# Mutating a minibinder against an AMMECR1 domain-containing protein

The target sequence, from an AMMECR1 domain-containing protein of candidate-phyla bacteria: MLVIDRIKSEVSQYVALQSKTGVFLSAFGKDGKLLLSHGVVRTNRTLEMILQSFYTAFLQKIEAQVATVILDIVQDVRLQNDPNVLVKLPLDQYGLFLVQDEGLKSGVLLPNTKGIDSPQQAFSAIKQKYNLGSQVSVYIFTTKKVEISF

The starting 90-residue minibinder: SLLLKIEDEILEELIKKYGLELVEAKPVENGKSIYRIKSKGITREQLVKVIRDHMGFSPGIQATIEEDDDIITVTFTDGDDNEVTNIFEN

The two are predicted to dock like this:
């Protein structure tokens, strides 16, 4: 069974594949090393189309090396620009999605990302990694994690 | 790559729906694609909507739009493999 067939089968237990749902995919090797990570927070494509595109573009080439896939199915995305809320944001529960230039530039941090200890560090890290300017619209989101072992 | 597929869909819609002329194309080179389009009647808002609808809020994929007279330059940038920092590890 191909990795993509297993992914579609497992995801369909939680959300319809025809839904227009954001999703992130992280693939890990047998040694636990991250092989790739890709995703989209919101889309007008179906979940099935997104997952197939991730497979064709990235995952197929490394399919034999994949031991684990974690999917973050995006559940709730909302605007949150209140600094009093953001400074205390529990990053084990919420991801950050920073947007600028009318959506043409963006960056993301998934919930429970290791190595990020505070919201202040998170904003700096996202802006640096995705080369964002200082002024951003801030969205927070939650995910349903689905873990698949091969 | 996913970026090239998105770029192709954007260009196809711009040409078919808005009749734009592609003057120059430098597809992905060092994580950057540059397209120069001769504008006729498309507004910035329409162009942004076409680009955004196809990009789907994909972090790491970025676009910029520069207008100089009747030439619009659209630059697409991504990191290698559009990696999202979900590190982690084991």
């Amino acid at each position: 069974m191909l990795v993509i067939d297993r992914i579609k089968s497992e995801v369909s237990q939680y959300v319809a594949l025809q839904s227009k749902t954001g999703v992130f995919l992280s693939a890990f090797g047998k040694d636990g090393k991250l092989l790739l990570s890709h995703g989209v927070v919101r889309t007008n494509r179906t979940l099935e189309m997104i997952l197939q595109s991730f497979y064709t573009a990235f995952l197929q080439k490394i399919e034999a090396q994949v031991a684990t896939v974690i999917l973050d199915i995006v559940q709730d995305v909302r605007l949150q620009n209140d600094p009093n809320v953001l400074v205390k944001l529990p990053l084990d529960q919420y991801g950050l999605f920073l947007v600028q230039d009318e959506g043409l530039k963006s960056g993301v941090l998934l919930p429970n990302t290791k190595g990020i200890d505070s919201p202040q560090q998170a904003f700096s890290a996202i802006k640096q990694k995705y080369n964002l300017g200082s002024q951003v619209s801030v969205y927070i989101f939650t995910t349903k994690k689905v873990e698949i072992s091969f | 790559s996913l970026l090239l597929k998105i770029e192709d869909e954007i260009l196809e819609e711009l040409i078919k729906k808005y009749g734009l002329e592609l003057v120059e194309a430098k597809p992905v080179e060092n994580g950057k694609s540059i397209y120069r389009i001769k504008s006729k009647g498309i507004t910035r808002e329409q162009l942004v909507k076409v680009i955004r609808d196809h990009m789907g809020f994909s972090p790491g994929i970025q676009a910029t739009i520069e207008e100089d007279d009747d030439i619009i330059t659209v630059t697409f940038t991504d990191g290698d493999d559009n990696e999202v920092t979900n590190i982690f590890e084991n």

The target site includes a strand and loop running from Ser37 to Arg45, a second stretch from Asp101 to Val108, and aromatic residues such as Phe54, Phe58, Phe97 and Tyr130. The binder meets it with two helices, a strand and loops. All structures and effects on binding here are a model's predictions, presumably reasonable but unmeasured.

1. What do p.Leu20Ala, p.Ser58Met, p.Gly60Asn and p.Glu89Ile do to the starting design? Together they are predicted to improve binding, making this the current lead. In the binder's central loop, Met58 rests against target Val40, which serine only grazed, while Asn60 meets target His38 and hydrogen-bonds to the Ser37 backbone. Ile89 brushes target Thr113, and Ala20 makes no lasting contact. A snugger loop may explain the gain.

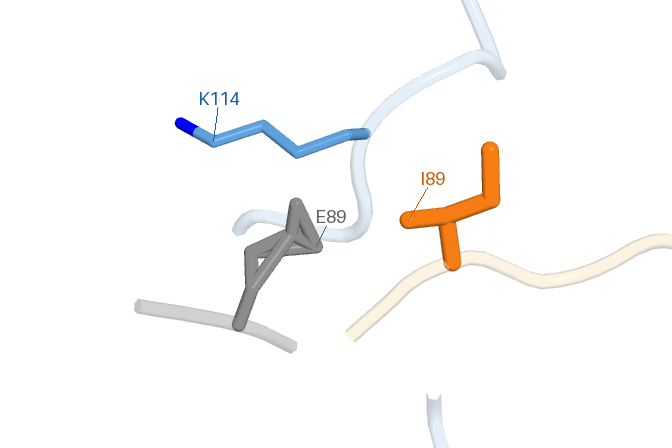
The p.Glu89Ile site near target Lys114, with the old binder laid onto the new pose (old side chain gray, new orange, target blue). Throughout, dashed lines are the polar contacts of just the one model drawn; the description keeps to bonds found in a majority of the models.

2. How do p.Ile34Val, p.Arg52Tyr and p.Gly79Leu fare? They are expected to enhance affinity greatly, and all join the current lead. On the binder's second helix, Arg52 lay against target Gly103, whereas tyrosine covers target Arg42, Thr43 and Asn44. Loop residue Leu79 reaches target Tyr130, which glycine did not, and position 34 stays off the interface. Both new contacts plausibly bury more surface, though neither is tested alone.

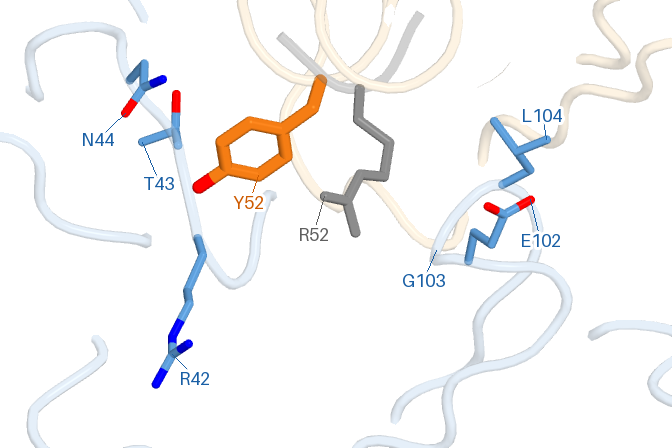
The p.Arg52Tyr site with target Arg42 to Asn44 and Glu102 to Leu104.

3. What about p.Ser1Ile, p.Arg44Lys, p.Met55Val and p.Val84Lys? Predicted binding is severely impaired, and the binder cannot be placed reliably. In the current lead, Arg44 forms salt bridges with target Asp101 and Glu102, while the other three positions touch only lightly. Lysine may be less able to span both acids.

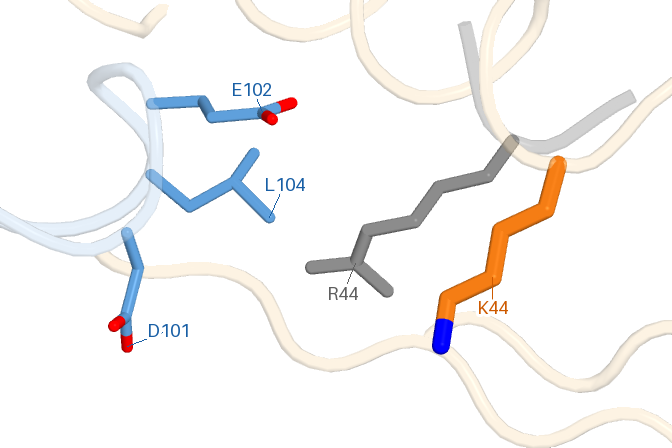
The p.Arg44Lys site beside target Asp101, Glu102 and Leu104.

4. Do p.Leu2Phe, p.Tyr52Asp and p.Asp53Ala make a difference? They are expected to reduce affinity sharply. On the binder's first helix, Phe2 sits against target Ser53 and Ala57, abandoning leucine's partners Phe54 and Phe58. Asp52 trades broad packing for a salt bridge with target Arg42, and Ala53 loses the hydrogen bond to target Asn44. The new charge pair apparently cannot compensate.

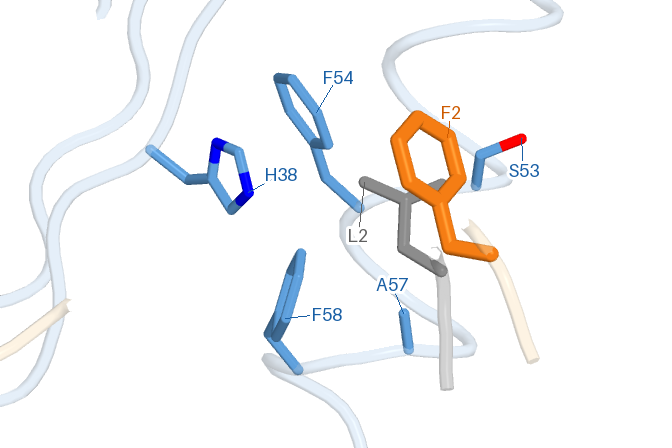
The p.Leu2Phe site among target Ser53, Phe54, Ala57 and Phe58.

5. What follows from p.Ile61Trp, p.Leu79Ala and p.Val84Gln? A large reduction in affinity is expected. Strand residue Ile61 leaned on target His38, but tryptophan merely skims target Leu104. Ala79, presumably too short, loses target Tyr130, and Tyr52 slips off target Thr43 and Asn44. Position 84 still grazes target Lys129.

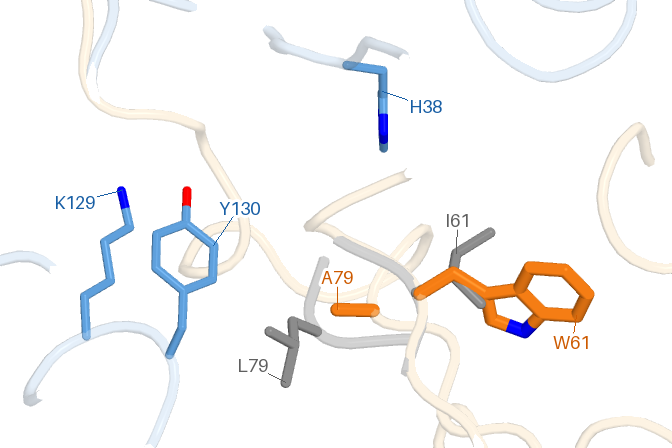
The p.Leu79Ala and p.Ile61Trp sites with target His38, Lys129 and Tyr130.

6. How does the binder respond to p.Tyr52Arg, p.Pro59Thr, p.Ala63Val and p.Leu79Gly? These are predicted to impair binding heavily, leaving no trustworthy pose. They remove the tyrosine and leucine acquired in design 2, along with a proline nestled among target Phe24, Gly107, Val108 and Tyr130. Lost packing is a likely cause.

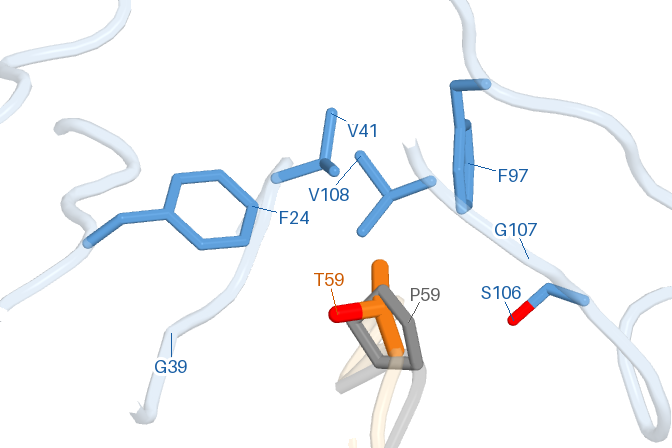
The p.Pro59Thr site with target Phe24, Phe97, Gly107 and Val108.

7. What happens with p.Lys5Glu, p.Met55Leu and p.Leu79Gly? Expected affinity falls steeply, and the binder's placement is uncertain. Lys5 had no stable partner and Met55 only brushed target Val40, so suspicion falls on losing Leu79 against target Tyr130, although the other mutations could contribute.

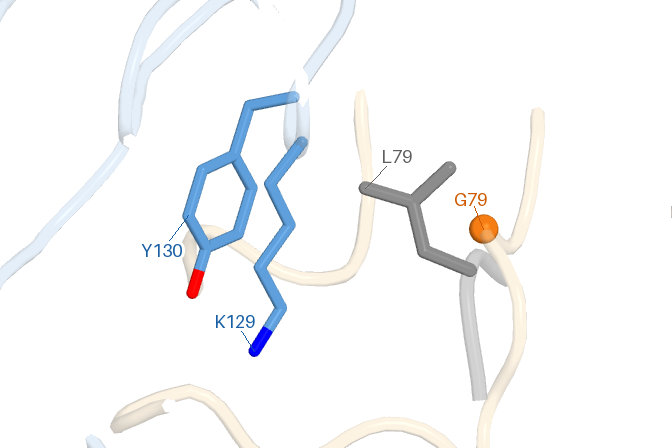
The p.Leu79Gly site beside target Lys129 and Tyr130.

8. Where do p.Leu2Tyr, p.Phe57Pro, p.Ala63Leu and p.Ile87Trp take the design? They are predicted to impair binding greatly. Phe57 made backbone hydrogen bonds with target Val41 and Arg42; proline, which lacks an amide hydrogen, keeps neither. Tyr2 leaves target Phe54 and Phe58, and Leu63 retains target Leu104 while binder Ile51 loses it. Trp87 gains extensive packing around target Ile126, evidently not enough.

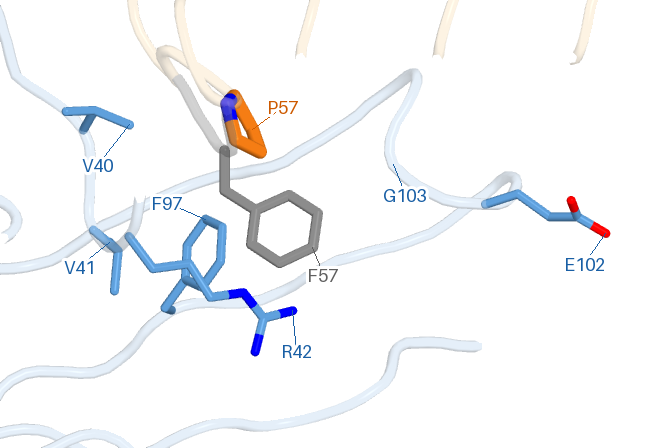
The p.Phe57Pro site with target Val41, Arg42 and Phe97.

9. What is the effect of p.Ser1Asn, p.Gln62Arg and p.Ala63Phe? Affinity is expected to drop a long way, with no dependable pose. In the current lead, Gln62 hydrogen-bonds to the target's Tyr130 backbone, and Ala63 pairs backbone to backbone with target Leu104. Larger side chains may crowd this closely fitted strand.

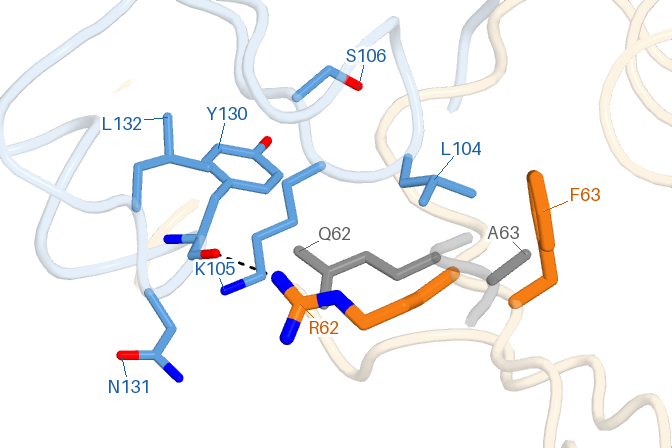
The p.Gln62Arg and p.Ala63Phe sites with target Leu104, Lys105 and Tyr130.

10. How about p.Tyr52Arg, p.Met58Asp, p.Glu67Met and p.Asp80Asn? This set is predicted to impair binding. Arg52 gives up tyrosine's hold on target Arg42 to Asn44. Asp58 adds a hydrogen bond to target His38, while Asn60 loses its bond to target Ser37. Neither Met67 nor Asn80 engages the target steadily.

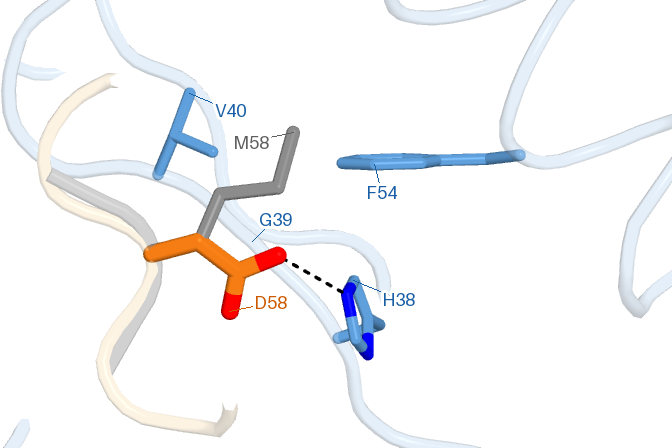
The p.Met58Asp site near target His38, Val40 and Phe54.

11. What comes of p.Arg44Lys, p.Tyr52Arg, p.Gln62Phe and p.Ile87Phe? They are expected to reduce affinity substantially, and no reliable complex emerges. Ile87 only grazed target Lys129, but binder Arg44, Tyr52 and Gln62 supplied salt bridges, packing and a hydrogen bond. Replacing them together probably disturbs too much.

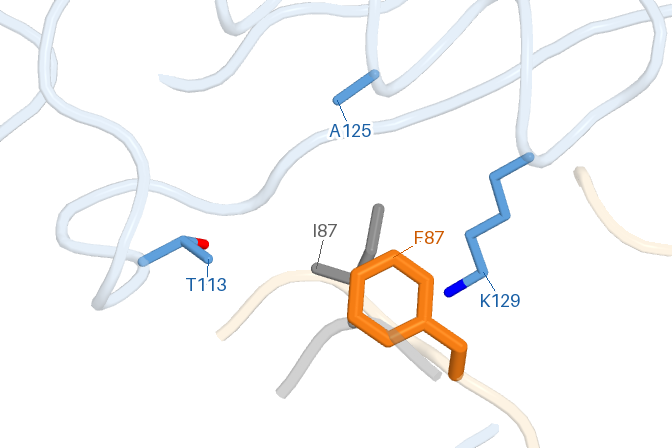
The p.Ile87Phe site near target Thr113, Ala125 and Lys129.

12. Do p.Glu67Met, p.Asp80Asn and p.Asn82Gly change anything? They are predicted to improve binding, and this becomes the current lead. The contacts do not explain why: none of the new residues has a steady target partner, and Asn60 loses its bond to target Ser37. Design 10 shared two of these mutations, so the difference lies in Gly82, in keeping Tyr52 and Met58, or both.

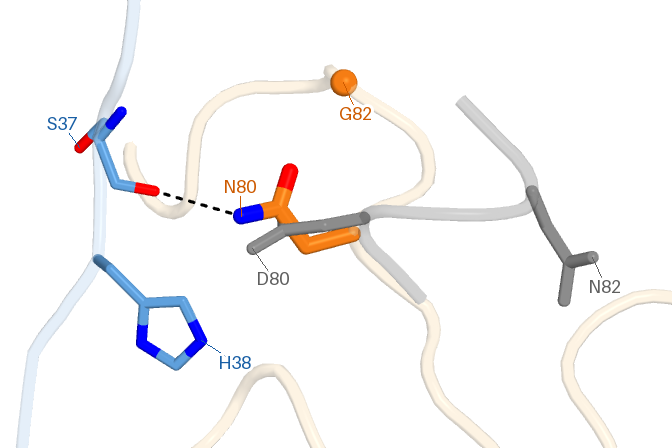
The p.Asp80Asn and p.Asn82Gly sites with target Ser37 and His38.

13. How do p.Met55Leu, p.Asn60Asp, p.Leu79Gly and p.Asn86Phe compare? Reduced affinity is expected. Asp60 hydrogen-bonds to target His38, but Gly79 loses target Tyr130. The binder also shifts, taking Leu2 off target Phe54 and Pro59 off target Phe24 and Val41. The lost hydrophobic packing seems to outweigh the polar gain.

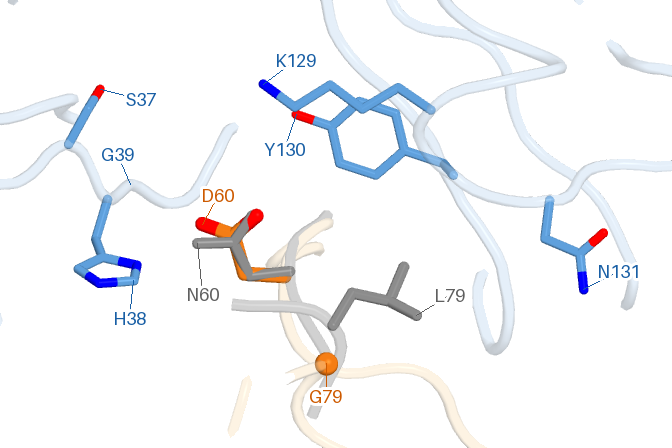
The p.Asn60Asp and p.Leu79Gly sites with target Ser37, His38 and Tyr130.

14. What do p.His54Arg, p.Pro59Thr and p.Asn60Phe bring? They are predicted to impair binding severely. Thr59 keeps some of proline's contacts but loses target Phe24 and Val41, suggesting that this patch prefers a nonpolar ring. Phe60 settles against target His38, and position 54 still skims target Arg45. Elsewhere, Arg44 loses target Asp101 and Tyr52 loses target Arg42.

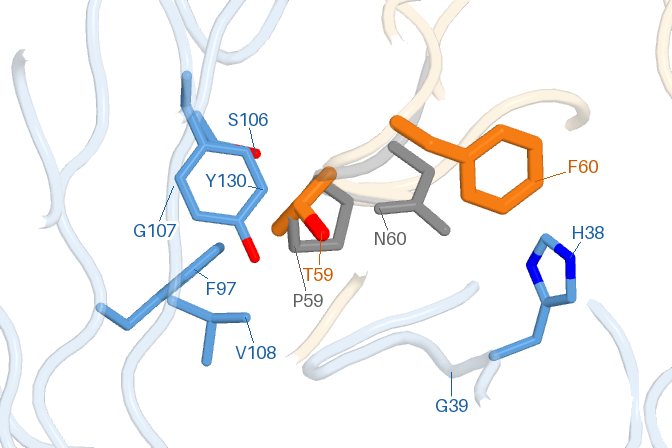
The p.Pro59Thr and p.Asn60Phe sites with target His38, Val108 and Tyr130.

15. What results from p.Tyr52Asp, p.Ala63Trp and p.Asn80Thr? Expected affinity is much reduced, and the pose is unresolved. Tyr52 covered target Arg42 to Asn44 and hydrogen-bonded to the Thr43 backbone. Aspartate is probably too small to substitute, while tryptophan may crowd the pairing with target Leu104.

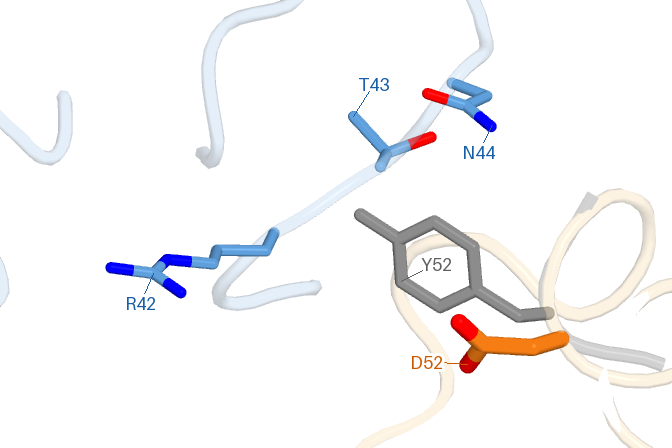
The p.Tyr52Asp variant laid onto the earlier design's pose, beside target Arg42, Thr43 and Asn44.

16. How do p.Val48Asn, p.Asn60His and p.Val84His play out? Binding is predicted to be strongly impaired. Asn48 replaces valine's packing against target Glu102 with a hydrogen bond, His60 meets target His38, and His84 loses valine's contact with target Ser37. The added polar groups may not repay the cost of shedding water.

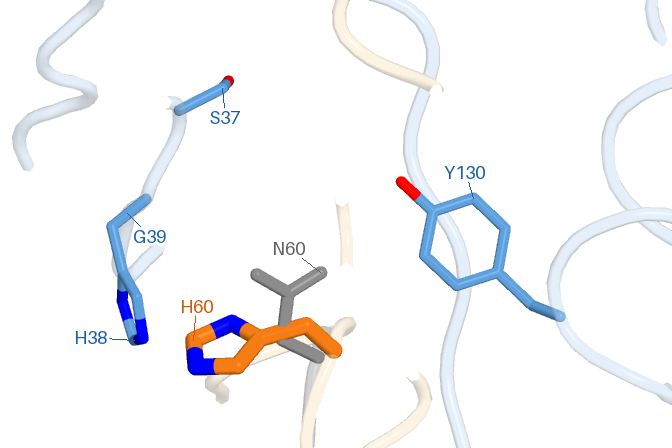
The p.Asn60His site near target Ser37, His38 and Tyr130.

The best overall is design 12, which carries the mutations of designs 1, 2 and 12. Its interface is confidently modelled, and its expected affinity is far above that of the start.

Its sequence: SLLLKIEDEILEELIKKYGAELVEAKPVENGKSVYRIKSKGITREQLVKVIYDHMGFMPNIQATIEMDDDIITVTFTDLNDGEVTNIFIN

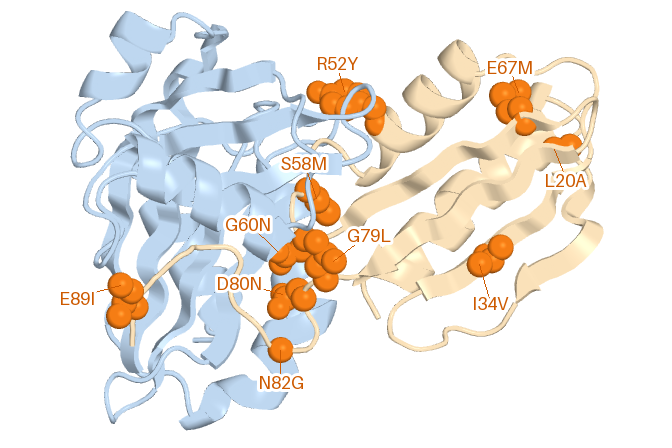
The final complex, with the target pale blue, the binder pale orange and side chains that differ from the start as orange spheres.

What does this target want? Mutations always came in groups, so individual preferences are inferences. The predictions favor a hydrophobic central binder loop: Phe57 bonding through its backbone to target Val41 and Arg42, Met58 against target His38 and Val40, and Pro59 among target Phe24, Val108 and Tyr130. Around it, they favor aromatic Tyr52 across target Arg42 to Asn44, aliphatic Leu79 on target Tyr130, Leu2 on target Phe54 and Phe58, and positively charged Arg44 facing target Asp101 and Glu102. On the binder's strand, they favor hydrogen-bonding Gln62 and a small Ala63 beside target Leu104.

The predictions argue against enlarging binder position 63, shrinking 79, putting proline at 57, or trading established packing for an isolated hydrogen bond or salt bridge.